Side-chain swaps in a minibinder against an ArnR1-like winged helix-turn-helix protein

The binder covers a surface formed by a short helix, its flanking loops and a loop near the N-terminus of an ArnR1-like winged helix-turn-helix domain-containing protein from Thermosphaera aggregans. The starting design is a 93-residue minibinder that meets this surface with its second and third helices. All structures and outcomes here are computed from predicted models of the interface, and none is measured.

Target sequence: MFKTGRQEWRFLTTSRKNRCIHDIVYEILTVLHRNGEMRKTALCLSANLPMDRCTSVLKLLESYGLICETPDKRVKLYRICERGYMYLGLYVKLRETLPYLKQGRR

Starting binder sequence: DDPRERRARYLDRVLDSIQAGLDDIGRIVKSASPDIRRELTEHLDELRDSLRNYRQFLREIAKGGDDDDAEDLLEHIKGLRETVRELRDAIRS

Predicted complex (target, then binder):
């Protein structure tokens, strides 16, 4: 869901620029956590990733068990798995201990 | 007249309108103070990247995507349009 609000320019000027791989993974898992099962296209759009890069990242996450394919469907649907929930918890703790990572680079 | 082609043309026109809005904002930002210009340029680059990504998705959907894929893209395009409009209004206020 895209933002709405009164302080748009100030909000927009505080958005992050470059995402490292851990930020990208956190965003994907958060989107799945909120929405449940999703098709690849919807997930990649929500994560704002190019299709080819998104495909590579999703394959990696699937191979490590952070996301899983939902069985018994005509189309491939992804869902978050146990290791994905563990990742979310660890990411939050990492961000709390290293706040300078939130400023990013450009 | 292929309905998928009509929808793709419609979405492409909306993306073109968003591009025009970003170009307008870019012109306004160039006359802003250096600190404001730097920060807004970073934001503009993010929005331009999103627009480029949506055009790529549109091409993939036109090749064989289904109606659910097109609806997903339309929702995101509408969100980008609103963000660009809000940014333009904020800069002018």
């Amino acid at each position: 869901m895209f933002k709405t609000g009164r302080q748009e320019w100030r909000f927009l000027t505080t958005s992050r620029k470059n995402r490292c791989i851990h930020d990208i993974v956190y965003e994907i898992l958060t989107v799945l956590h909120r929405n449940g099962e999703m098709r690849k296209t919807a997930l990649c759009l929500s994560a704002n990733l190019p299709m080819d890069r998104c495909t590579s990242v999703l394959k990696l996450l699937e191979s490590y068990g952070l996301i899983c394919e939902t069985p018994d469907k005509r189309v491939k649907l992804y869902r978050i798995c146990e290791r994905g929930y563990m990742y979310l918890g660890l990411y939050v703790k990492l961000r709390e201990t290293l706040p300078y990572l939130k400023q990013g680079r450009r | 007249d292929d309905p998928r082609e009509r929808r793709a043309r419609y979405l492409d026109r909306v993306l073109d309108s968003i591009q025009a809005g970003l170009d307008d904002i870019g012109r306004i930002v160039k006359s802003a103070s250096p600190d404001i210009r730097r920060e807004l340029t970073e934001h503009l680059d993010e929005l331009r990247d999103s627009l480029r990504n949506y055009r790529q998705f549109l091409r993939e959907i036109a090749k064989g995507g289904d109606d659910d894929d097109a609806e997903d893209l339309l929702e995101h395009i509408k969100g980008l349009r609103e963000t660009v409009r809000e940014l333009r209004d904020a800069i002018r206020s």

Each trial is compared with the baseline, the best design up to that point. Swaps are always in the binder.

Trial 1. Phe57Asn replaces a ring on helix 2 that rests against the target's Thr41, Cys44, Leu45 and Met51. For this variant, binding to the target probably deteriorates, and the swap is dropped. No reliable binding arrangement emerges. A small polar amide is likely a poor cover for this largely nonpolar patch.

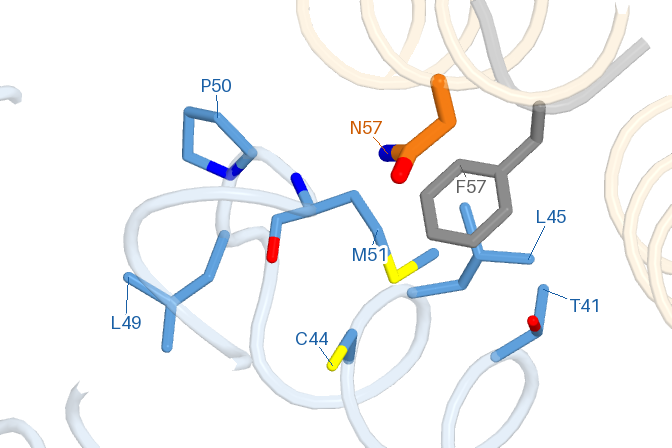
Phe57Asn beside target Thr41, Cys44, Leu45 and Met51, with the old side chain gray, the new one orange and target residues blue. Only one of the repeated predictions is pictured each time, with dashes for its possible hydrogen bonds; the text counts only contacts that most of the models share.

Trial 2. Glu39Arg reverses the charge of a helix 2 residue with no consistent target contact. If it is introduced, the predicted verdict is essentially no change, so the baseline stays. The arginine finds no partner either, which may explain the indifference to charge, although the binder shifts and its Thr83 leaves target Leu12.

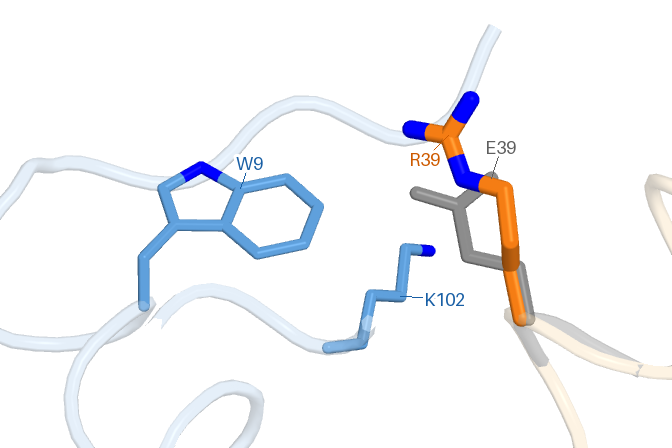
Glu39Arg with target Trp9 and Lys102, the old binder superimposed on the new pose.

Trial 3. Asp49Asn/Ser50Tyr/Phe57Leu alters helix 2, where Asp49 has no regular partner, Ser50 hydrogen-bonds to target Asn48 and Phe57 covers the patch around target Leu45. The modelled effect on binding is favorable, and this becomes the baseline. The binder repositions, with Asn49 bonding to both the side chain and backbone of target Asn48. Tyr50 lies against the target's Arg10, Phe11 and Asn48 and bonds to the backbone of target Arg10 and Ser46, while Leu57 retains only Leu45. The richer hydrogen bonding plausibly helps, but no single swap can be credited.

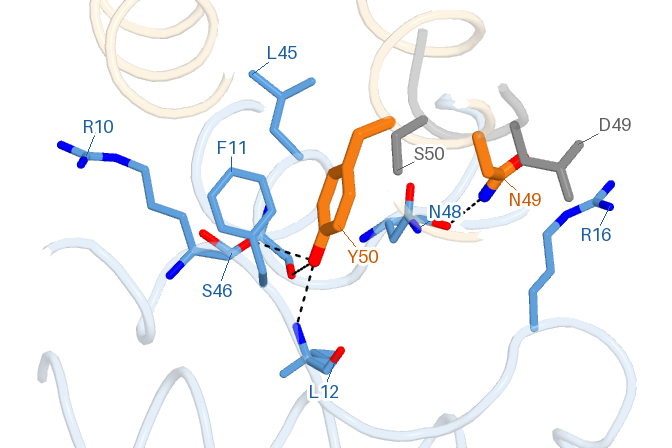
Ser50Tyr and Asp49Asn with target Arg10, Phe11, Ser46 and Asn48.

Trial 4. Glu39Asn/Asn49Met/Leu57Pro changes the uninvolved Glu39, the amide bonded to target Asn48 and the leucine on target Leu45. With these in place, the binder is predicted to underperform the baseline by a wide margin, and they are discarded. The complex cannot be modelled with confidence. Methionine cannot reproduce the amide's hydrogen bonds, and proline tends to break helices, so either could be responsible.

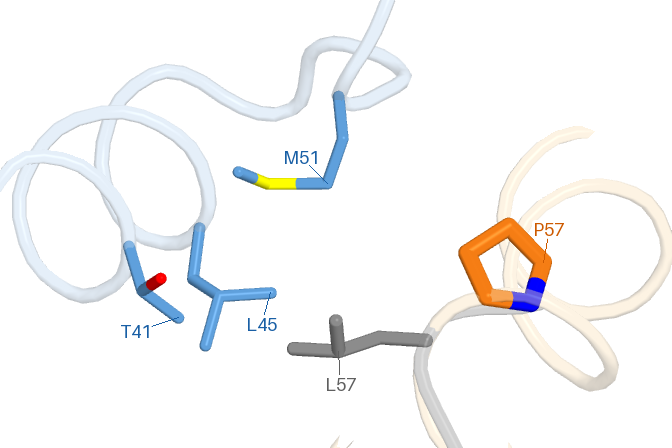
Leu57Pro, overlaid on the earlier design's pose, with target Thr41, Leu45 and Met51.

Trial 5. In Glu46Trp/Asp69Thr/Ala90Glu, the original Glu46 bonds through its backbone to target Asn48, Asp69 on helix 3 bonds to target Thr41, and Ala90 has no lasting contact. Versus the baseline, the variant is expected to bind far worse and is set aside. Its placement is uncertain, leaving no contacts to interpret. Crowding of the target's loop by tryptophan is one possible cause.

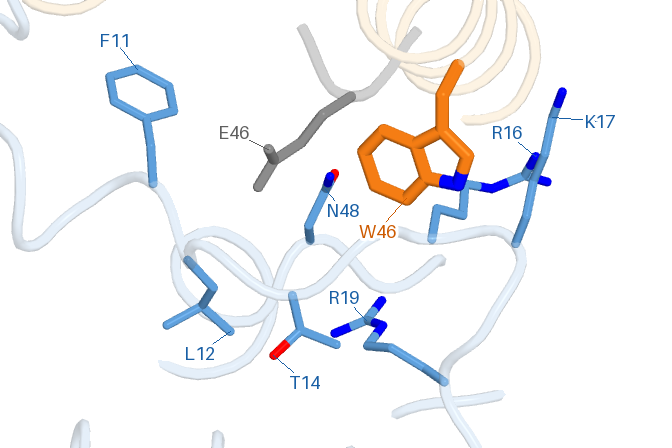
Glu46Trp, overlaid on the earlier design's pose, with target Leu12, Thr14, Arg16 and Asn48.

Trial 6. Glu46Ile/Tyr50Met/His76Trp replaces the two helix 2 residues whose backbones bond to target Asn48, along with a helix 3 histidine that touches the target's Trp9, Ala42 and Leu45 and bonds to its Ser46. On evaluation, this binder is predicted to bind much more weakly than the baseline, which stands. No trustworthy pose is found. Loss of the tyrosine hydroxyl and added bulk at position 76 are both plausible reasons.

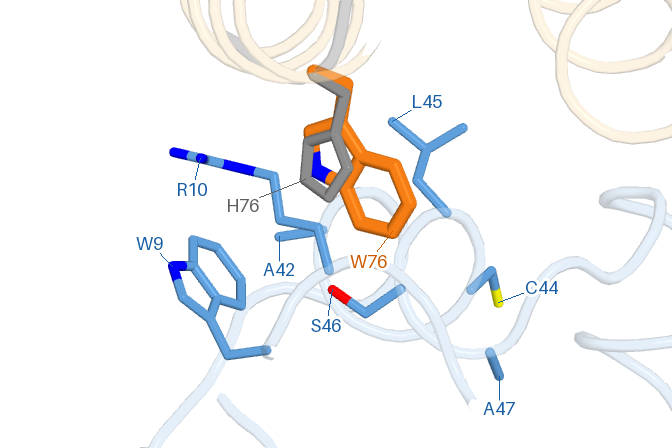
His76Trp, overlaid on the earlier design's pose, with target Trp9, Ala42, Leu45 and Ser46.

Trial 7. Glu46Ser shortens a residue whose only steady contact is its backbone bond to target Asn48. For this variant, predicted binding improves, and the serine is carried forward. It keeps that bond, adds a side-chain bond to Asn48, bonds to the backbone of target Leu12 and touches target Thr13. Binder His43 and Leu87 also gain contacts. A small hydroxyl side chain seems to fit between the target's loops better than a long, charged one.

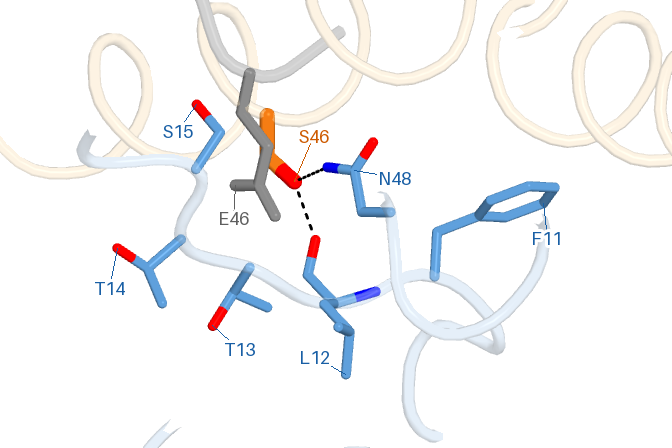
Glu46Ser with target Leu12, Thr13 and Asn48.

Trial 8. Tyr54Ser removes a helix 2 ring that leans on target Leu45. If it is introduced, the computed verdict is improvement, so it joins the baseline. The serine only grazes Leu45, but binder Asn53 now reaches target Pro50 and binder Asp72 reaches target Thr41, while some other contacts lapse. The serine's own contacts do not explain the gain; removing bulk may let its neighbors settle.

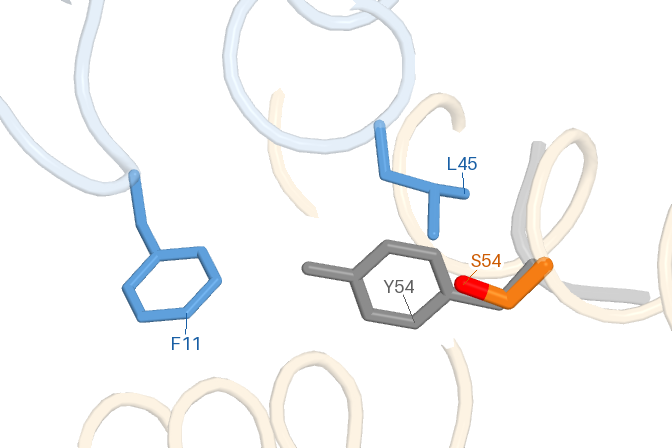
Tyr54Ser with target Phe11 and Leu45.

Trial 9. Leu47Thr/Asp69Glu/Leu87Arg involves a helix 2 leucine without a stable contact, the aspartate bonded to target Thr41 and a helix 3 leucine touching target Phe2. The predicted effect is strongly unfavorable, and none is kept. Thr47 meets target Phe11 and Arg87 reaches target Glu8 and Phe11, but Glu69 loses the Thr41 bond. The binder also moves, and its Asn49 gives up contacts with target Asn48. These losses apparently outweigh the additions.

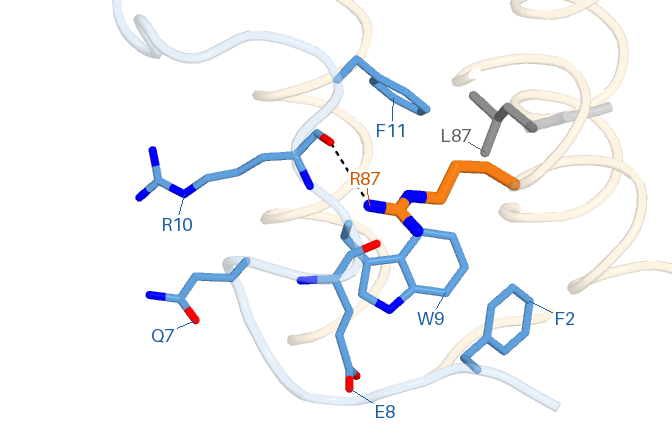
Leu87Arg with target Phe2, Glu8 and Phe11.

Trial 10. Gly79Lys adds a side chain where helix 3 just brushes target Arg10 and Phe11. With it in place, the binder roughly matches the baseline in the prediction, and the glycine stays. The lysine lies along both residues, while binder Leu87 loses target Phe2. The gain and loss may cancel.

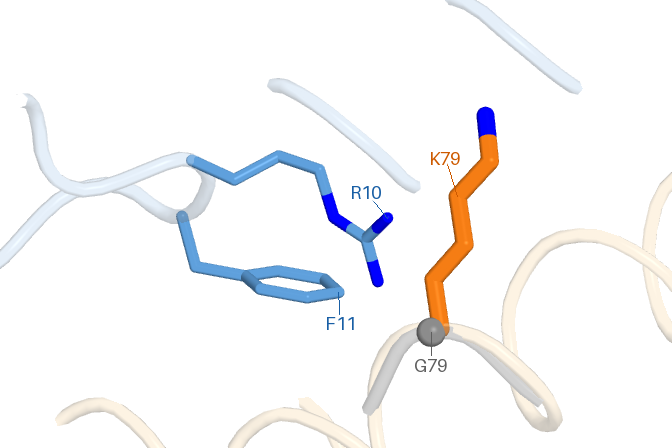
Gly79Lys with target Arg10 and Phe11.

Trial 11. His76Phe/Gly79Lys/Leu87Phe changes helix 3, where His76 now touches target Phe11 and Leu45, Gly79 skims target Arg10 and Phe11, and Leu87 touches target Phe2. Versus the baseline, the variant is modelled to bind better, and all three are adopted. Phe76 sits against the target's Leu12, Leu45 and Ser46, Lys79 against its Phe11 and Phe87 against its Trp9. Binder His43 gains a hydrogen bond to target Thr14. Since Lys79 alone made little difference, the phenylalanines are the likelier contributors, perhaps by covering nonpolar surface, though neither is tested separately.

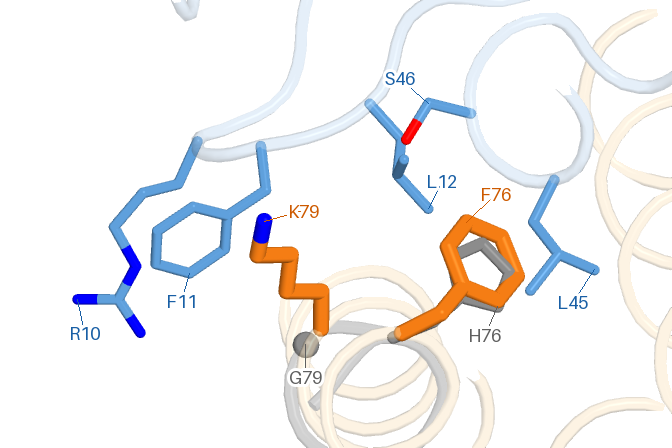
His76Phe and Gly79Lys with target Phe11, Leu12, Leu45 and Ser46.

Trial 12. Ser46Asn/Asn49Ser/Tyr50Arg replaces three residues bonded to target Asn48. Binder Ser46 also bonds to the backbone of target Ser15, and Tyr50 to that of target Thr13 and Ser46. When evaluated, this binder is expected to bind more weakly, so the baseline is retained. Asn46 merely touches target Thr13, and Ser49 keeps only the bond to the Asn48 side chain. Arg50 finds backbone partners in target Leu12, Leu45 and Ser46, which apparently cannot offset the thinner network around Asn48.

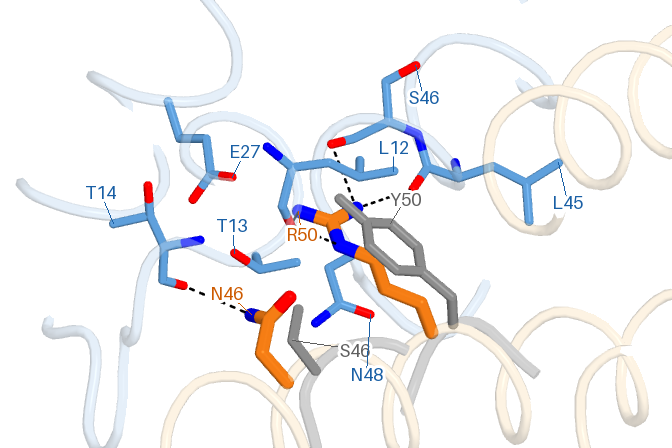
Tyr50Arg and Ser46Asn with target Leu12, Thr13, Leu45, Ser46 and Asn48.

Trial 13. Glu42Tyr/Tyr50Gln/Asp72Met changes a helix 2 glutamate at the fringe of target Thr14 and Arg16, the tyrosine bridging the target's N-terminal loop and helix, and a helix 3 aspartate salt-bridged to target Arg39. For this variant, binding probably deteriorates sharply, and it is rejected. The binder shifts, with Tyr42 on target Arg16 and Met72 on target Thr41, Ala42 and Leu45, while other binder aspartates pair with Arg39. Gln50 no longer reaches target Leu12 or Thr13, and binder His43 loses target Gln7 and Thr14. A looser hold on that loop may account for the decline.

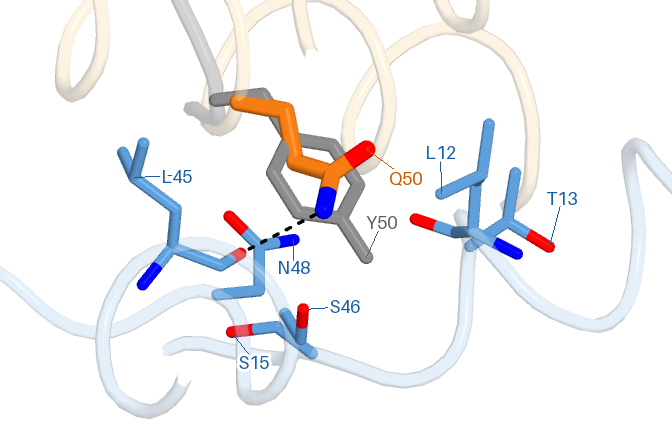
Tyr50Gln with target Leu12, Thr13, Leu45, Ser46 and Asn48.

Trial 14. Asn53Arg lengthens a helix 2 residue that bonds to target Asn48 and touches target Pro50. If it is introduced, the predicted verdict is severe impairment, and the asparagine remains. Arginine contacts target Leu49 and Pro50 but makes no bond to Asn48, and binder Ser46 loses its side-chain bond to Asn48 too. A short amide appears to fit this network in a way the long, charged chain cannot.

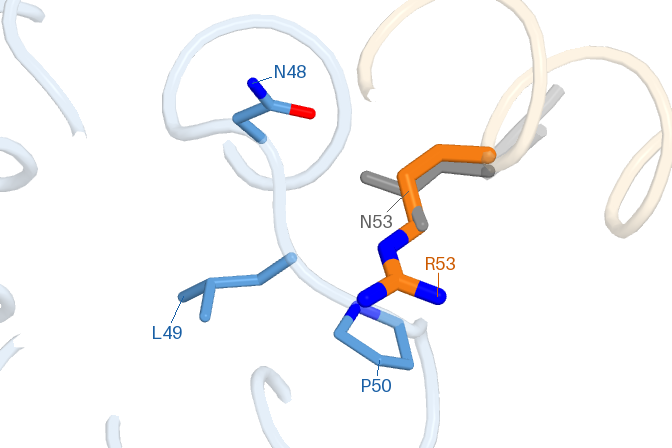
Asn53Arg with target Asn48, Leu49 and Pro50.

Trial 15. Glu42Lys/Tyr50Asn/Phe76Leu replaces the peripheral glutamate and two rings that both touch target Leu12 and Ser46. The computed effect is highly unfavorable, so the baseline is unchanged. In a shifted pose, Lys42 has no partner, Asn50 lacks the tyrosine's bonds to the backbone of target Thr13 and Ser46, and Leu76 trades target Leu12 and Ser46 for Phe11 and Ala42. The smaller side chains may fill the space between loop and helix less well.

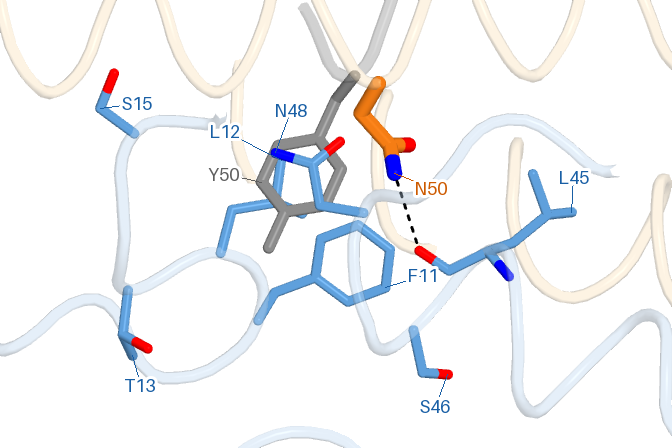
Tyr50Asn with target Phe11, Leu12, Thr13, Leu45 and Ser46.

Trial 16. Gln56Ala/Asp66Pro/Glu82Arg alters a helix 2 glutamine just within reach of target Pro50, a loop aspartate without target contacts, and a helix 3 glutamate that pairs with target Arg10 and touches target Phe11. With these in place, the binder is predicted to match the baseline approximately, and they are not taken up. None of the new residues holds a contact. The Glu82 salt bridge thus seems dispensable, although contacts gained by binder Asp45, Asp69 and Lys79 could mask its loss.

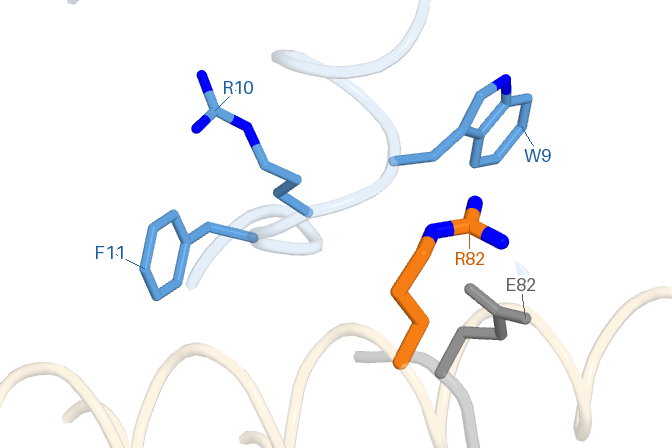
Glu82Arg with target Trp9, Arg10 and Phe11.

Trial 17. Leu57Ala trims the side chain resting on target Leu45. Versus the baseline, it is expected to bind worse, and the leucine is kept. Alanine scarcely reaches Leu45, and binder His43 loses target Gln7 and Thr14. Together with the result for asparagine, this suggests that the position needs a sizeable nonpolar group.

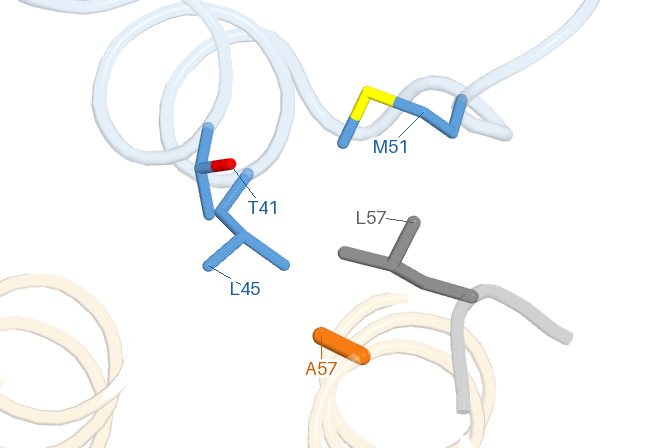
Leu57Ala with target Thr41, Leu45 and Met51.

Trial 18. Leu57Gln/Asp72Glu/Leu80Tyr changes the leucine on target Leu45, the aspartate paired with target Arg39 and a helix 3 leucine on target Leu12. Once evaluated, this binder is predicted to bind far more weakly than the baseline and is discarded. It yields no dependable model of the complex. A polar amide at position 57 would fit the earlier pattern, but the other swaps may contribute.

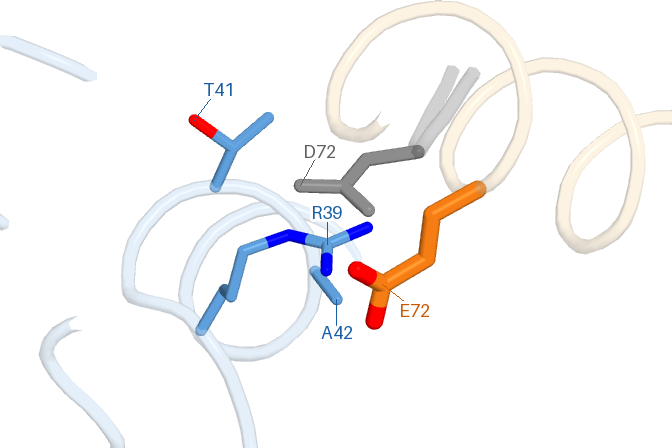
Asp72Glu, overlaid on the earlier design's pose, with target Arg39, Thr41 and Ala42.

The best design overall is that of trial 11, which carries Glu46Ser/Asp49Asn/Ser50Tyr/Tyr54Ser/Phe57Leu/His76Phe/Gly79Lys/Leu87Phe. Its interface is modelled with confidence, and it is predicted to bind far better than the starting design.

Final binder sequence: DDPRERRARYLDRVLDSIQAGLDDIGRIVKSASPDIRRELTEHLDSLRNYLRNSRQLLREIAKGGDDDDAEDLLEFIKKLRETVREFRDAIRS

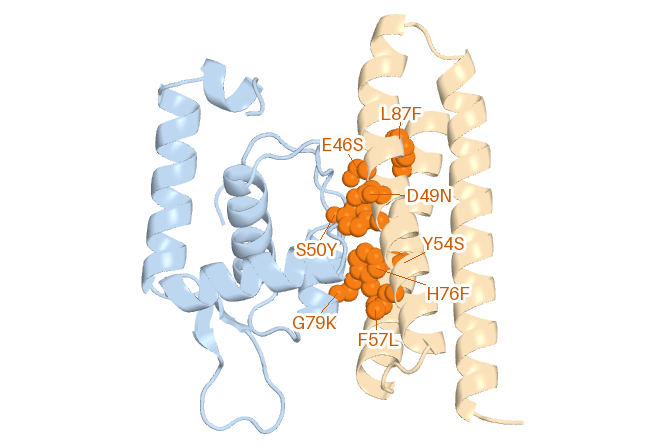
The final complex, with the target pale blue, the binder pale orange and the side chains that differ from the start as orange spheres.

Against this target, the predictions favor short polar side chains on helix 2 around target Asn48, namely binder Ser46, Asn49 and Asn53. Beside them, Tyr50 links the target's N-terminal loop to its helix, and His43 bonds to target Thr14. Every variant lacking that tyrosine after its introduction fares worse, though always with other swaps present. Position 54 does better with serine than with tyrosine.

Nonpolar coverage is favored nearby, with binder Leu57 on target Leu45, Phe76 on target Leu12 and Leu45, Leu80 on target Leu12 and Phe87 on target Trp9. Binder Asp69 and Asp72 supply polar contacts to target Thr41 and Arg39, and Glu86 pairs with target Arg10, although their individual value is untested. Binder positions 39, 79 and 82 appear tolerant. The predictions argue against a tiny or polar residue at position 57, arginine at 53, larger replacements for the serine at 46, and new contacts gained at the expense of the hydrogen bonds to target Asn48.